# Side-chain substitutions in a minibinder against a VOC family protein

The target was a VOC family protein from Alphaproteobacteria.

Target sequence: MADHGTFHWNELSTTDVEGAKAFYSEVVGWSYDEMPNMSGGTYWIAKSGDAMAGGLMDMPEAAPAGTPPHWMSYLAIDDVDSAIAKVPGLGGTVLVEAFDIPNIGRMAVIQDPQGAVISLMTPAAQG

Starting binder: GLSESEKKALRQINAFIAQLKKMIAEAGGEKKKQLKAFLKSARDMKKEMEKFFRNFPGHPPPPFFQLLMYALNLIQ

A model of the two together, with the target as the first chain:
Amino acid sequence: MADHGTFHWNELSTTDVEGAKAFYSEVVGWSYDEMPNMSGGTYWIAKSGDAMAGGLMDMPEAAPAGTPPHWMSYLAIDDVDSAIAKVPGLGGTVLVEAFDIPNIGRMAVIQDPQGAVISLMTPAAQG
Amino acid sequence: GLSESEKKALRQINAFIAQLKKMIAEAGGEKKKQLKAFLKSARDMKKEMEKFFRNFPGHPPPPFFQLLMYALNLIQ
Repeated sequence: MADHGTFHWNELSTTDVEGAKAFYSEVVGWSYDEMPNMSGGTYWIAKSGDAMAGGLMDMPEAAPAGTPPHWMSYLAIDDVDSAIAKVPGLGGTVLVEAFDIPNIGRMAVIQDPQGAVISLMTPAAQG
Repeated sequence: GLSESEKKALRQINAFIAQLKKMIAEAGGEKKKQLKAFLKSARDMKKEMEKFFRNFPGHPPPPFFQLLMYALNLIQ
């Protein structure tokens, strides 16, 4: 279980997943496991040795045209509901209210007052 | 109104929900319970997608669909 306030996961949304995989293999030595997708795109788990390093995926179809490839970070939060309740009063915006993803956790997406976007997740108990 | 890419994303989540319902009809026991949890999450996610597209036009969406697909693959 990731500690509260630390980065839990990072993932790349990109326009060329195969190119990105080759690039990061050369730059950082990553290898990849494929996670099958039932309806549009593939998710890759990057690994550094045996350690999971992050995810790589196609840019979501809903992204506005011209959205540049980017990383999304996920912070571990003990209680995502309590955390996001504070956000509007501090000048931030809750872009996506908290919802559950089975076996992964409960997540929300926020934007800080300067415009940076980050995801917050209360990880599911490890089974 | 919604952009064409946003409409397409909503069609994708609707297709995923339909697929989950078919899988649930064929499943039993613990697998069926797990799939029902995914169905609830997919419906909740669809509502959040609709709110996001309406309230924050021009923002790149988080990878709603990919997270749910990843989680589903873990139980298959």

All structures and changes in binding described here were predicted, not measured.

## Phe38Leu/Glu48Met/Pro61Leu/Gln66Ile

In the prediction, Phe38Leu/Glu48Met/Pro61Leu/Gln66Ile appeared to compromise binding severely against the starting design, the initial baseline. Binder Phe38 had rested on target Pro102, Pro61 on target Ala62 and Ala63, and Gln66 on target Met57. Binder Glu48 had hydrogen-bonded to the backbone of target Glu97, a role methionine fills poorly. The candidate could not be placed reliably and was discarded.

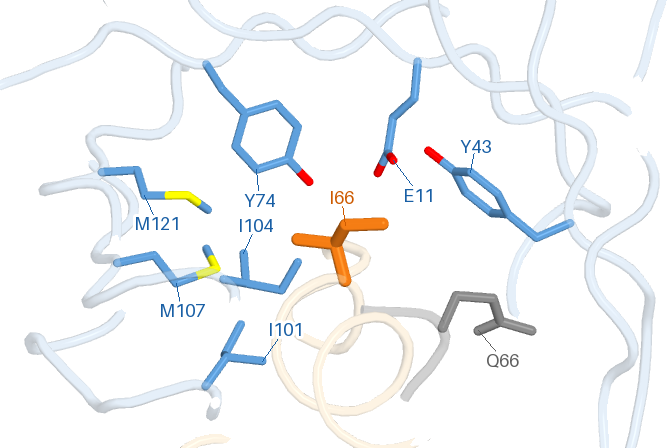
Gln66Ile overlaid on the baseline pose near target Tyr43, Tyr74 and Met107, with the old side chain gray, the new one orange and target residues blue. In every panel, a dashed line is a polar contact in that particular model; the text goes by what most predictions agree on, which may be fewer bonds.

## Glu48Asp/Pro63Ala/Leu72Met

Glu48Asp/Pro63Ala/Leu72Met gave a far worse predicted binder, and the baseline stood. Aspartate kept the charge at binder position 48 but may have been too short to reach the target backbone. The other substitutions altered binder Pro63 and Leu72, which had lain against target Met57 and Met38, respectively. No dependable complex emerged to distinguish these effects.

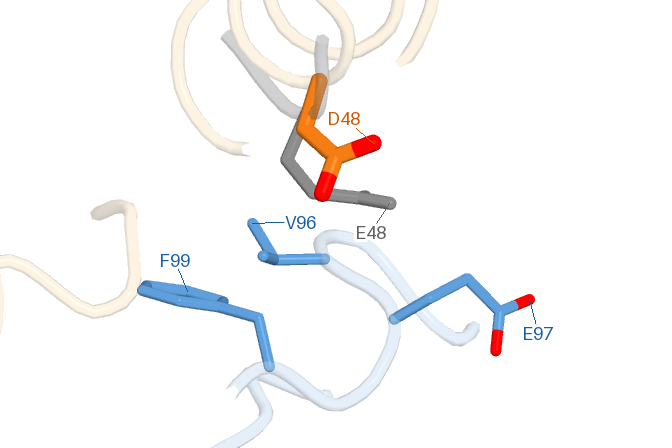
Glu48Asp overlaid on the baseline pose beside target Val96, Glu97 and Phe99.

## Glu6Asn/Phe38His/Phe64Ile

For Glu6Asn/Phe38His/Phe64Ile, the computed binding verdict was strongly unfavorable. Binder Glu6 had been peripheral, but Phe38 had met target Pro102, and Phe64 had covered target Val96 and Phe99. A smaller, branched isoleucine might cover that hydrophobic strand surface less well, although the new contacts remained unresolved. Nothing was kept.

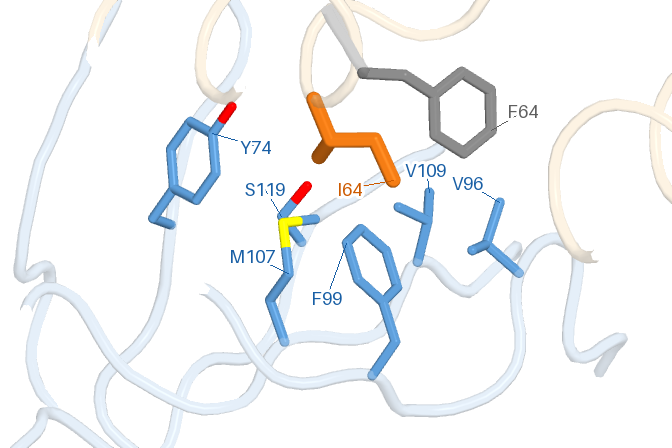
Phe64Ile overlaid on the baseline pose among target Val96, Phe99, Met107 and Val109.

## Ala37Val/Phe38Glu/Glu48Arg/Phe52Met

With Ala37Val/Phe38Glu/Glu48Arg/Phe52Met in the binder, predicted binding worsened sharply. The candidate put a charge where a ring had met target Pro102, reversed the charge beside target Val96 and Glu97, and removed the aromatic partner of target Leu95. Any of these could explain the absence of a convincing pose. The baseline was unchanged.

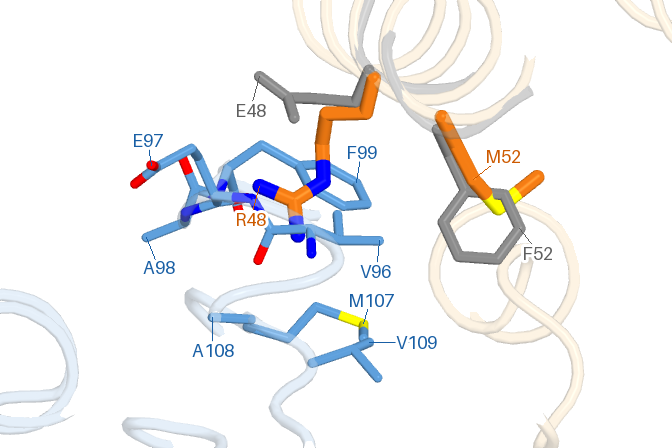
Glu48Arg/Phe52Met overlaid on the baseline pose near target Val96, Glu97 and Phe99.

## Phe38Pro/Phe56Tyr/Pro63Ala/Leu67Asp

As modelled, Phe38Pro/Phe56Tyr/Pro63Ala/Leu67Asp appeared to weaken binding greatly. Binder Leu67 had nestled among target Tyr74, Ile101 and Met107, where burying aspartate would probably be costly. Proline at position 38 also risked distorting the binder's second helix. The candidate had no reliable placement and was dropped.

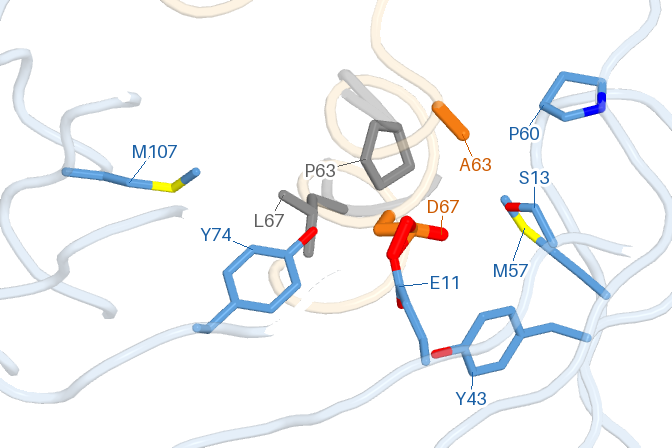
Pro63Ala/Leu67Asp with target Glu11, Met57, Tyr74 and Met107.

## Glu48Gln/His59Phe

Glu48Gln/His59Phe made a better predicted binder and became the baseline. Binder His59 had only grazed target Pro64 and Gln111, whereas phenylalanine settled against target Leu95, Gln111 and Val117. Binder Gln48 preserved the packing on target Val96 and Glu97 and the hydrogen bond to the latter's backbone, while binder Ser5 lost its packing on target Ala62. The added hydrophobic contact plausibly helped, as might removing a negative charge near target Glu97, but neither substitution was tested alone.

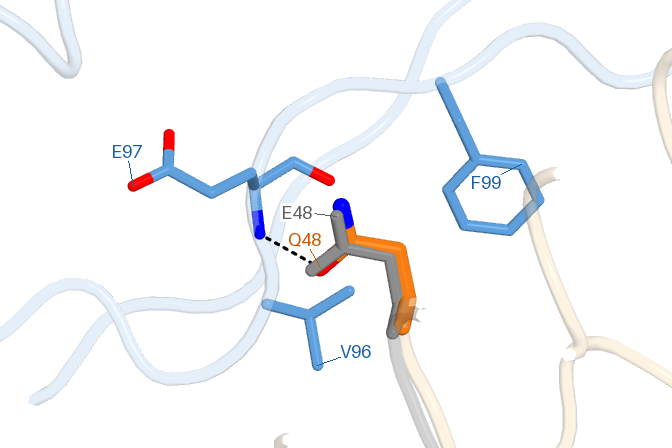
Glu48Gln beside target Val96, Glu97 and Phe99.

## Lys51Arg/Phe56Met

Turning to Lys51Arg/Phe56Met, the predicted binding verdict was markedly unfavorable, and the new baseline held. Binder Lys51 had scarcely reached target Glu97, while Phe56 had lain on target Thr93 and Leu95. Flexible methionine may have replaced that flat ring poorly, but without a trustworthy pose, the size of the loss went unexplained.

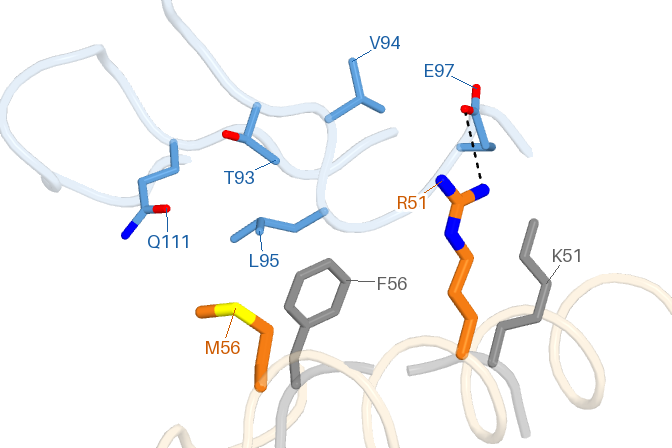
Lys51Arg/Phe56Met with target Thr93, Leu95 and Glu97.

## Gln12Trp/Leu68Phe

Once Gln12Trp/Leu68Phe was in the binder, computed binding worsened greatly. Binder Gln12 had just brushed target Gly40, and Leu68 had skirted target Ile101 and Pro102. Light contact need not mean spare room, and the larger rings may have crowded the interface or the binder's own helices. No clear binding mode emerged, and both were rejected.

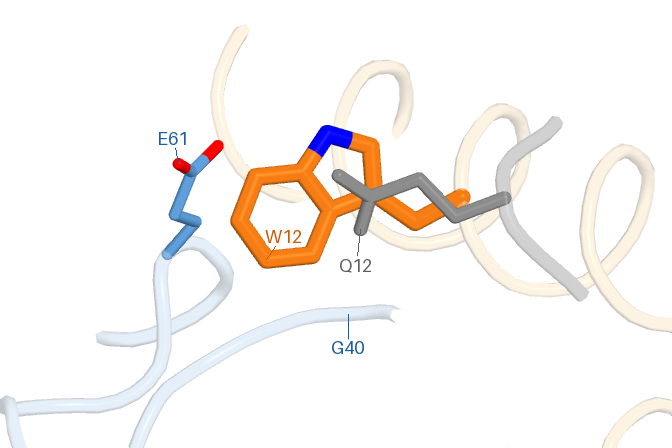
Gln12Trp near target Gly40 and Glu61.

## Gln12Glu/Asn14Asp/Phe56His/Phe65Leu

By prediction, Gln12Glu/Asn14Asp/Phe56His/Phe65Leu appeared to boost binding, and all four substitutions entered the baseline. Binder His56 kept a ring against target Leu95 but no longer packed on target Thr93. Binder Leu65 gave up phenylalanine's contact with target Ser39, and neither new acidic residue engaged the target steadily. The contacts therefore did not explain the gain.

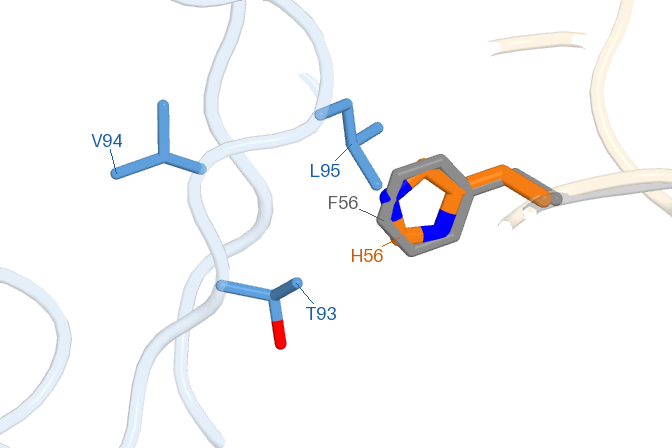
Phe56His beside target Thr93, Val94 and Leu95.

## Lys8Arg/Gln48Arg/Ala71Met

Lys8Arg/Gln48Arg/Ala71Met yielded a much poorer predicted binder with an uncertain pose, and was set aside. Binder Lys8 had formed a salt bridge with target Glu61, Gln48 had bonded to the backbone of target Glu97, and Ala71 had fitted against target Ile104. Every replacement was larger, so crowding may have outweighed any attraction between the arginines and the target's glutamates.

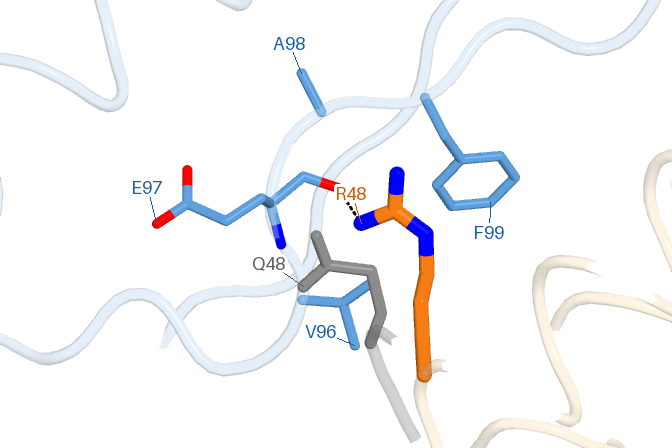
Gln48Arg near target Val96, Glu97 and Phe99.

## Phe52Ile/Gly58Asp/Leu68Pro/Asn73Arg

For Phe52Ile/Gly58Asp/Leu68Pro/Asn73Arg, the modelled binding verdict was highly unfavorable. Binder Phe52 had spanned target Leu95 and Val96, while the other positions had made only glancing contact. Losing that ring, or introducing proline into the binder's third helix, could explain why no credible complex was found. The baseline remained.

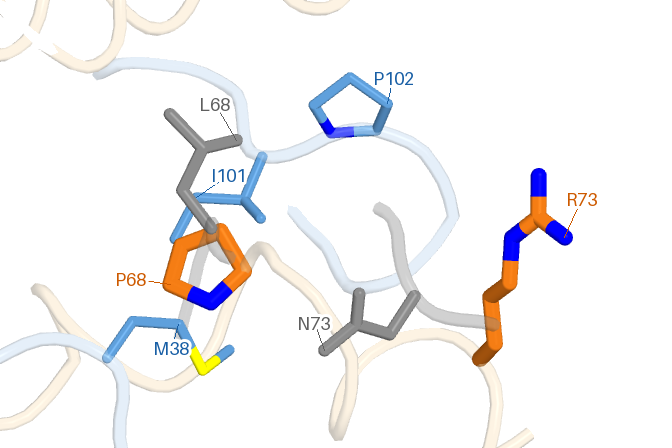
Leu68Pro/Asn73Arg overlaid on the baseline pose near target Met38, Ile101 and Pro102.

## His56Phe/Pro61Phe/Pro62Phe

With His56Phe/Pro61Phe/Pro62Phe in place, expected binding worsened steeply and the binder shifted. Binder Phe56 regained target Thr93, but residue 61 moved from target Pro60, Ala62 and Ala63 to target His70, Met72 and Val117, and residue 62 lost target Val109. Other contacts formed, while binder Ser5, Phe53 and Pro60 lost interactions with the target's Glu61–Ala63 stretch. The prolines had probably held the binder's loop in a complementary shape, and the baseline was retained.

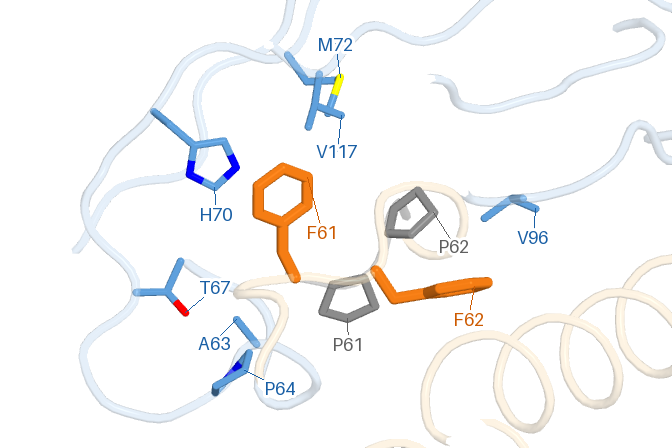
Pro61Phe/Pro62Phe among target Ala63, His70, Met72 and Val117.

## Lys8Glu/Phe59Asn

In the computation, Lys8Glu/Phe59Asn appeared to compromise binding badly, and it was not adopted. The binder took a different pose, with its Glu8 close to target Glu61, so like charges replaced a salt bridge. Binder Asn59 sustained none of phenylalanine's packing on target Leu95, Gln111 and Val117. Repulsion and lost hydrophobic contact were both plausible causes.

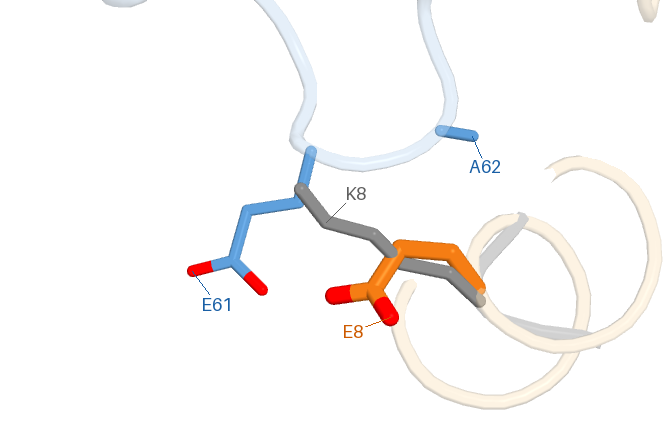
Lys8Glu beside target Glu61 and Ala62, with the old binder overlaid on the new pose.

## Asp44Gly/Tyr70Pro/Ala71Leu/Ile75Val

Asp44Gly/Tyr70Pro/Ala71Leu/Ile75Val produced a far weaker predicted binder. Binder Tyr70 had leaned on target Met35, and Ala71 on target Ile104. Besides removing the ring and enlarging the alanine, the candidate put glycine and proline into helices, which both tend to destabilize. Its placement was unresolved, and it went no further.

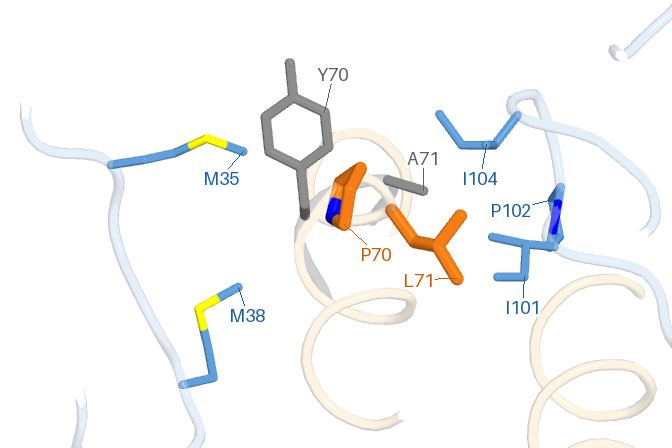
Tyr70Pro/Ala71Leu overlaid on the baseline pose near target Met35, Met38 and Ile104.

## Phe38Asn/Leu65Ile/Tyr70Leu

In the case of Phe38Asn/Leu65Ile/Tyr70Leu, the predicted binding verdict was very unfavorable, leaving the baseline intact. Binder Leu65 had lacked a steady target contact, so suspicion fell on the loss of the rings that had faced target Pro102 and Met35. There was no reliable pose against which to check that inference.

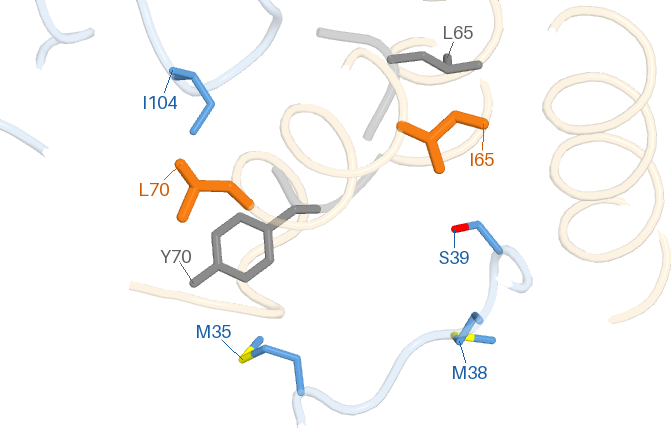
Leu65Ile/Tyr70Leu with target Met35, Ser39 and Ile104.

## Phe38Arg/Phe52Gln/Phe64Tyr

When the binder carried Phe38Arg/Phe52Gln/Phe64Tyr, modelled binding worsened drastically. Binder Phe64 had sat among target Phe99, Met107 and Val109, a nonpolar patch with little to offer a hydroxyl. The other substitutions made the partners of target Pro102 and Leu95 polar too, probably weakening hydrophobic packing. The candidate found no convincing fit and was discarded.

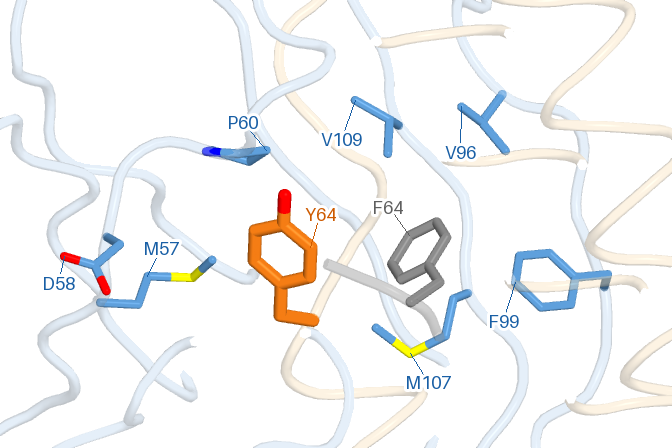
Phe64Tyr overlaid on the baseline pose among target Phe99, Met107 and Val109.

## Ala37Glu/Asn73Ser/Leu74Lys

As computed, Ala37Glu/Asn73Ser/Leu74Lys appeared to strengthen binding, and it became the baseline. Binder residue 37 still only skimmed target Pro102, residue 73 traded a faint contact with target Met38 for one with target Pro36, and residue 74 remained without a steady partner. A more polar surface may have suited the binder, but the contacts offered no clear explanation.

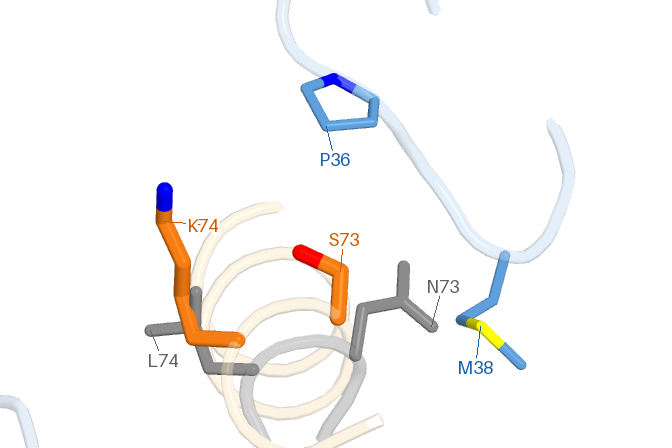
Asn73Ser/Leu74Lys with target Pro36 and Met38.

## Ser5Asp/Ser41Leu/Gln48Ser/Pro61Ile

Ser5Asp/Ser41Leu/Gln48Ser/Pro61Ile gave a much worse predicted binder in a different pose, and was rejected. Binder Ser5, Ser41 and Gln48 had hydrogen-bonded to the backbones of target Glu61, Asp100 and Glu97, respectively, and none of those bonds survived. Binder Leu41 instead met target Phe99 and Ile101, while Ile61 retained only target Ala62. The new nonpolar contact apparently could not replace the directional bonds and the proline's fit.

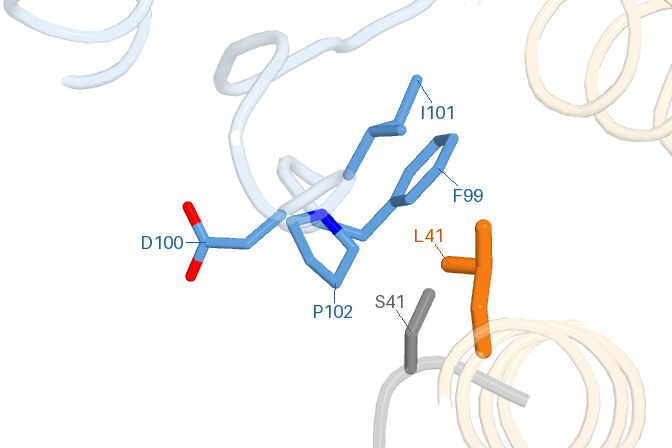
Ser41Leu beside target Phe99, Asp100, Ile101 and Pro102.

## The resulting design

The best design carried Gln12Glu/Asn14Asp/Ala37Glu/Glu48Gln/Phe56His/His59Phe/Phe65Leu/Asn73Ser/Leu74Lys. It was predicted to bind far better than the start, with a confidently modelled interface.

Final binder: GLSESEKKALREIDAFIAQLKKMIAEAGGEKKKQLKEFLKSARDMKKQMEKFFRNHPGFPPPPFLQLLMYALSKIQ

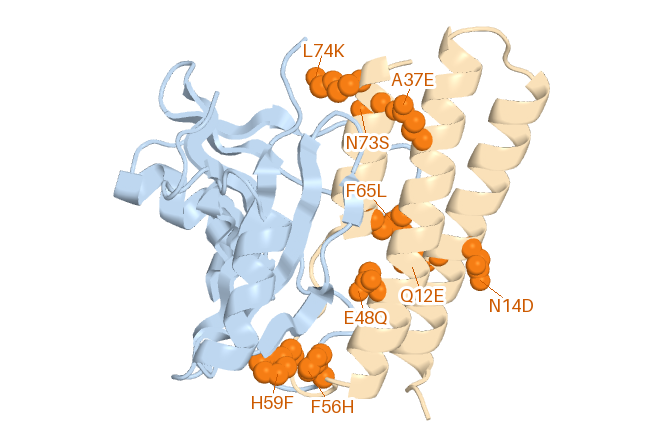
The final complex, with the target pale blue, the binder pale orange and side chains differing from the start as orange spheres.

## What the target wanted from a binder

The predictions favored hydrophobic cover for the target's strands: binder Phe52 on target Leu95 and Val96, Phe59 on target Leu95, Gln111 and Val117, and Phe64 on target Phe99, Ile101, Met107 and Val109. Binder Phe38, Met45, Leu67, Leu68 and the small Ala71 extended this packing along target residues 99–104. Rings at binder positions 56 and 70 met target Leu95 and Met35, and binder prolines 60–63 formed a closely fitting loop.

The favored polar anchors were binder Lys8, paired with target Glu61, and binder Ser5, Ser41 and Gln48, bonded to the target backbone.

Predicted binding suffered in candidates that put polar groups on the hydrophobic patches, replaced the loop prolines, enlarged binder Ala71, broke the anchors or introduced proline into helices. Because substitutions always came in groups, each preference remained an inference.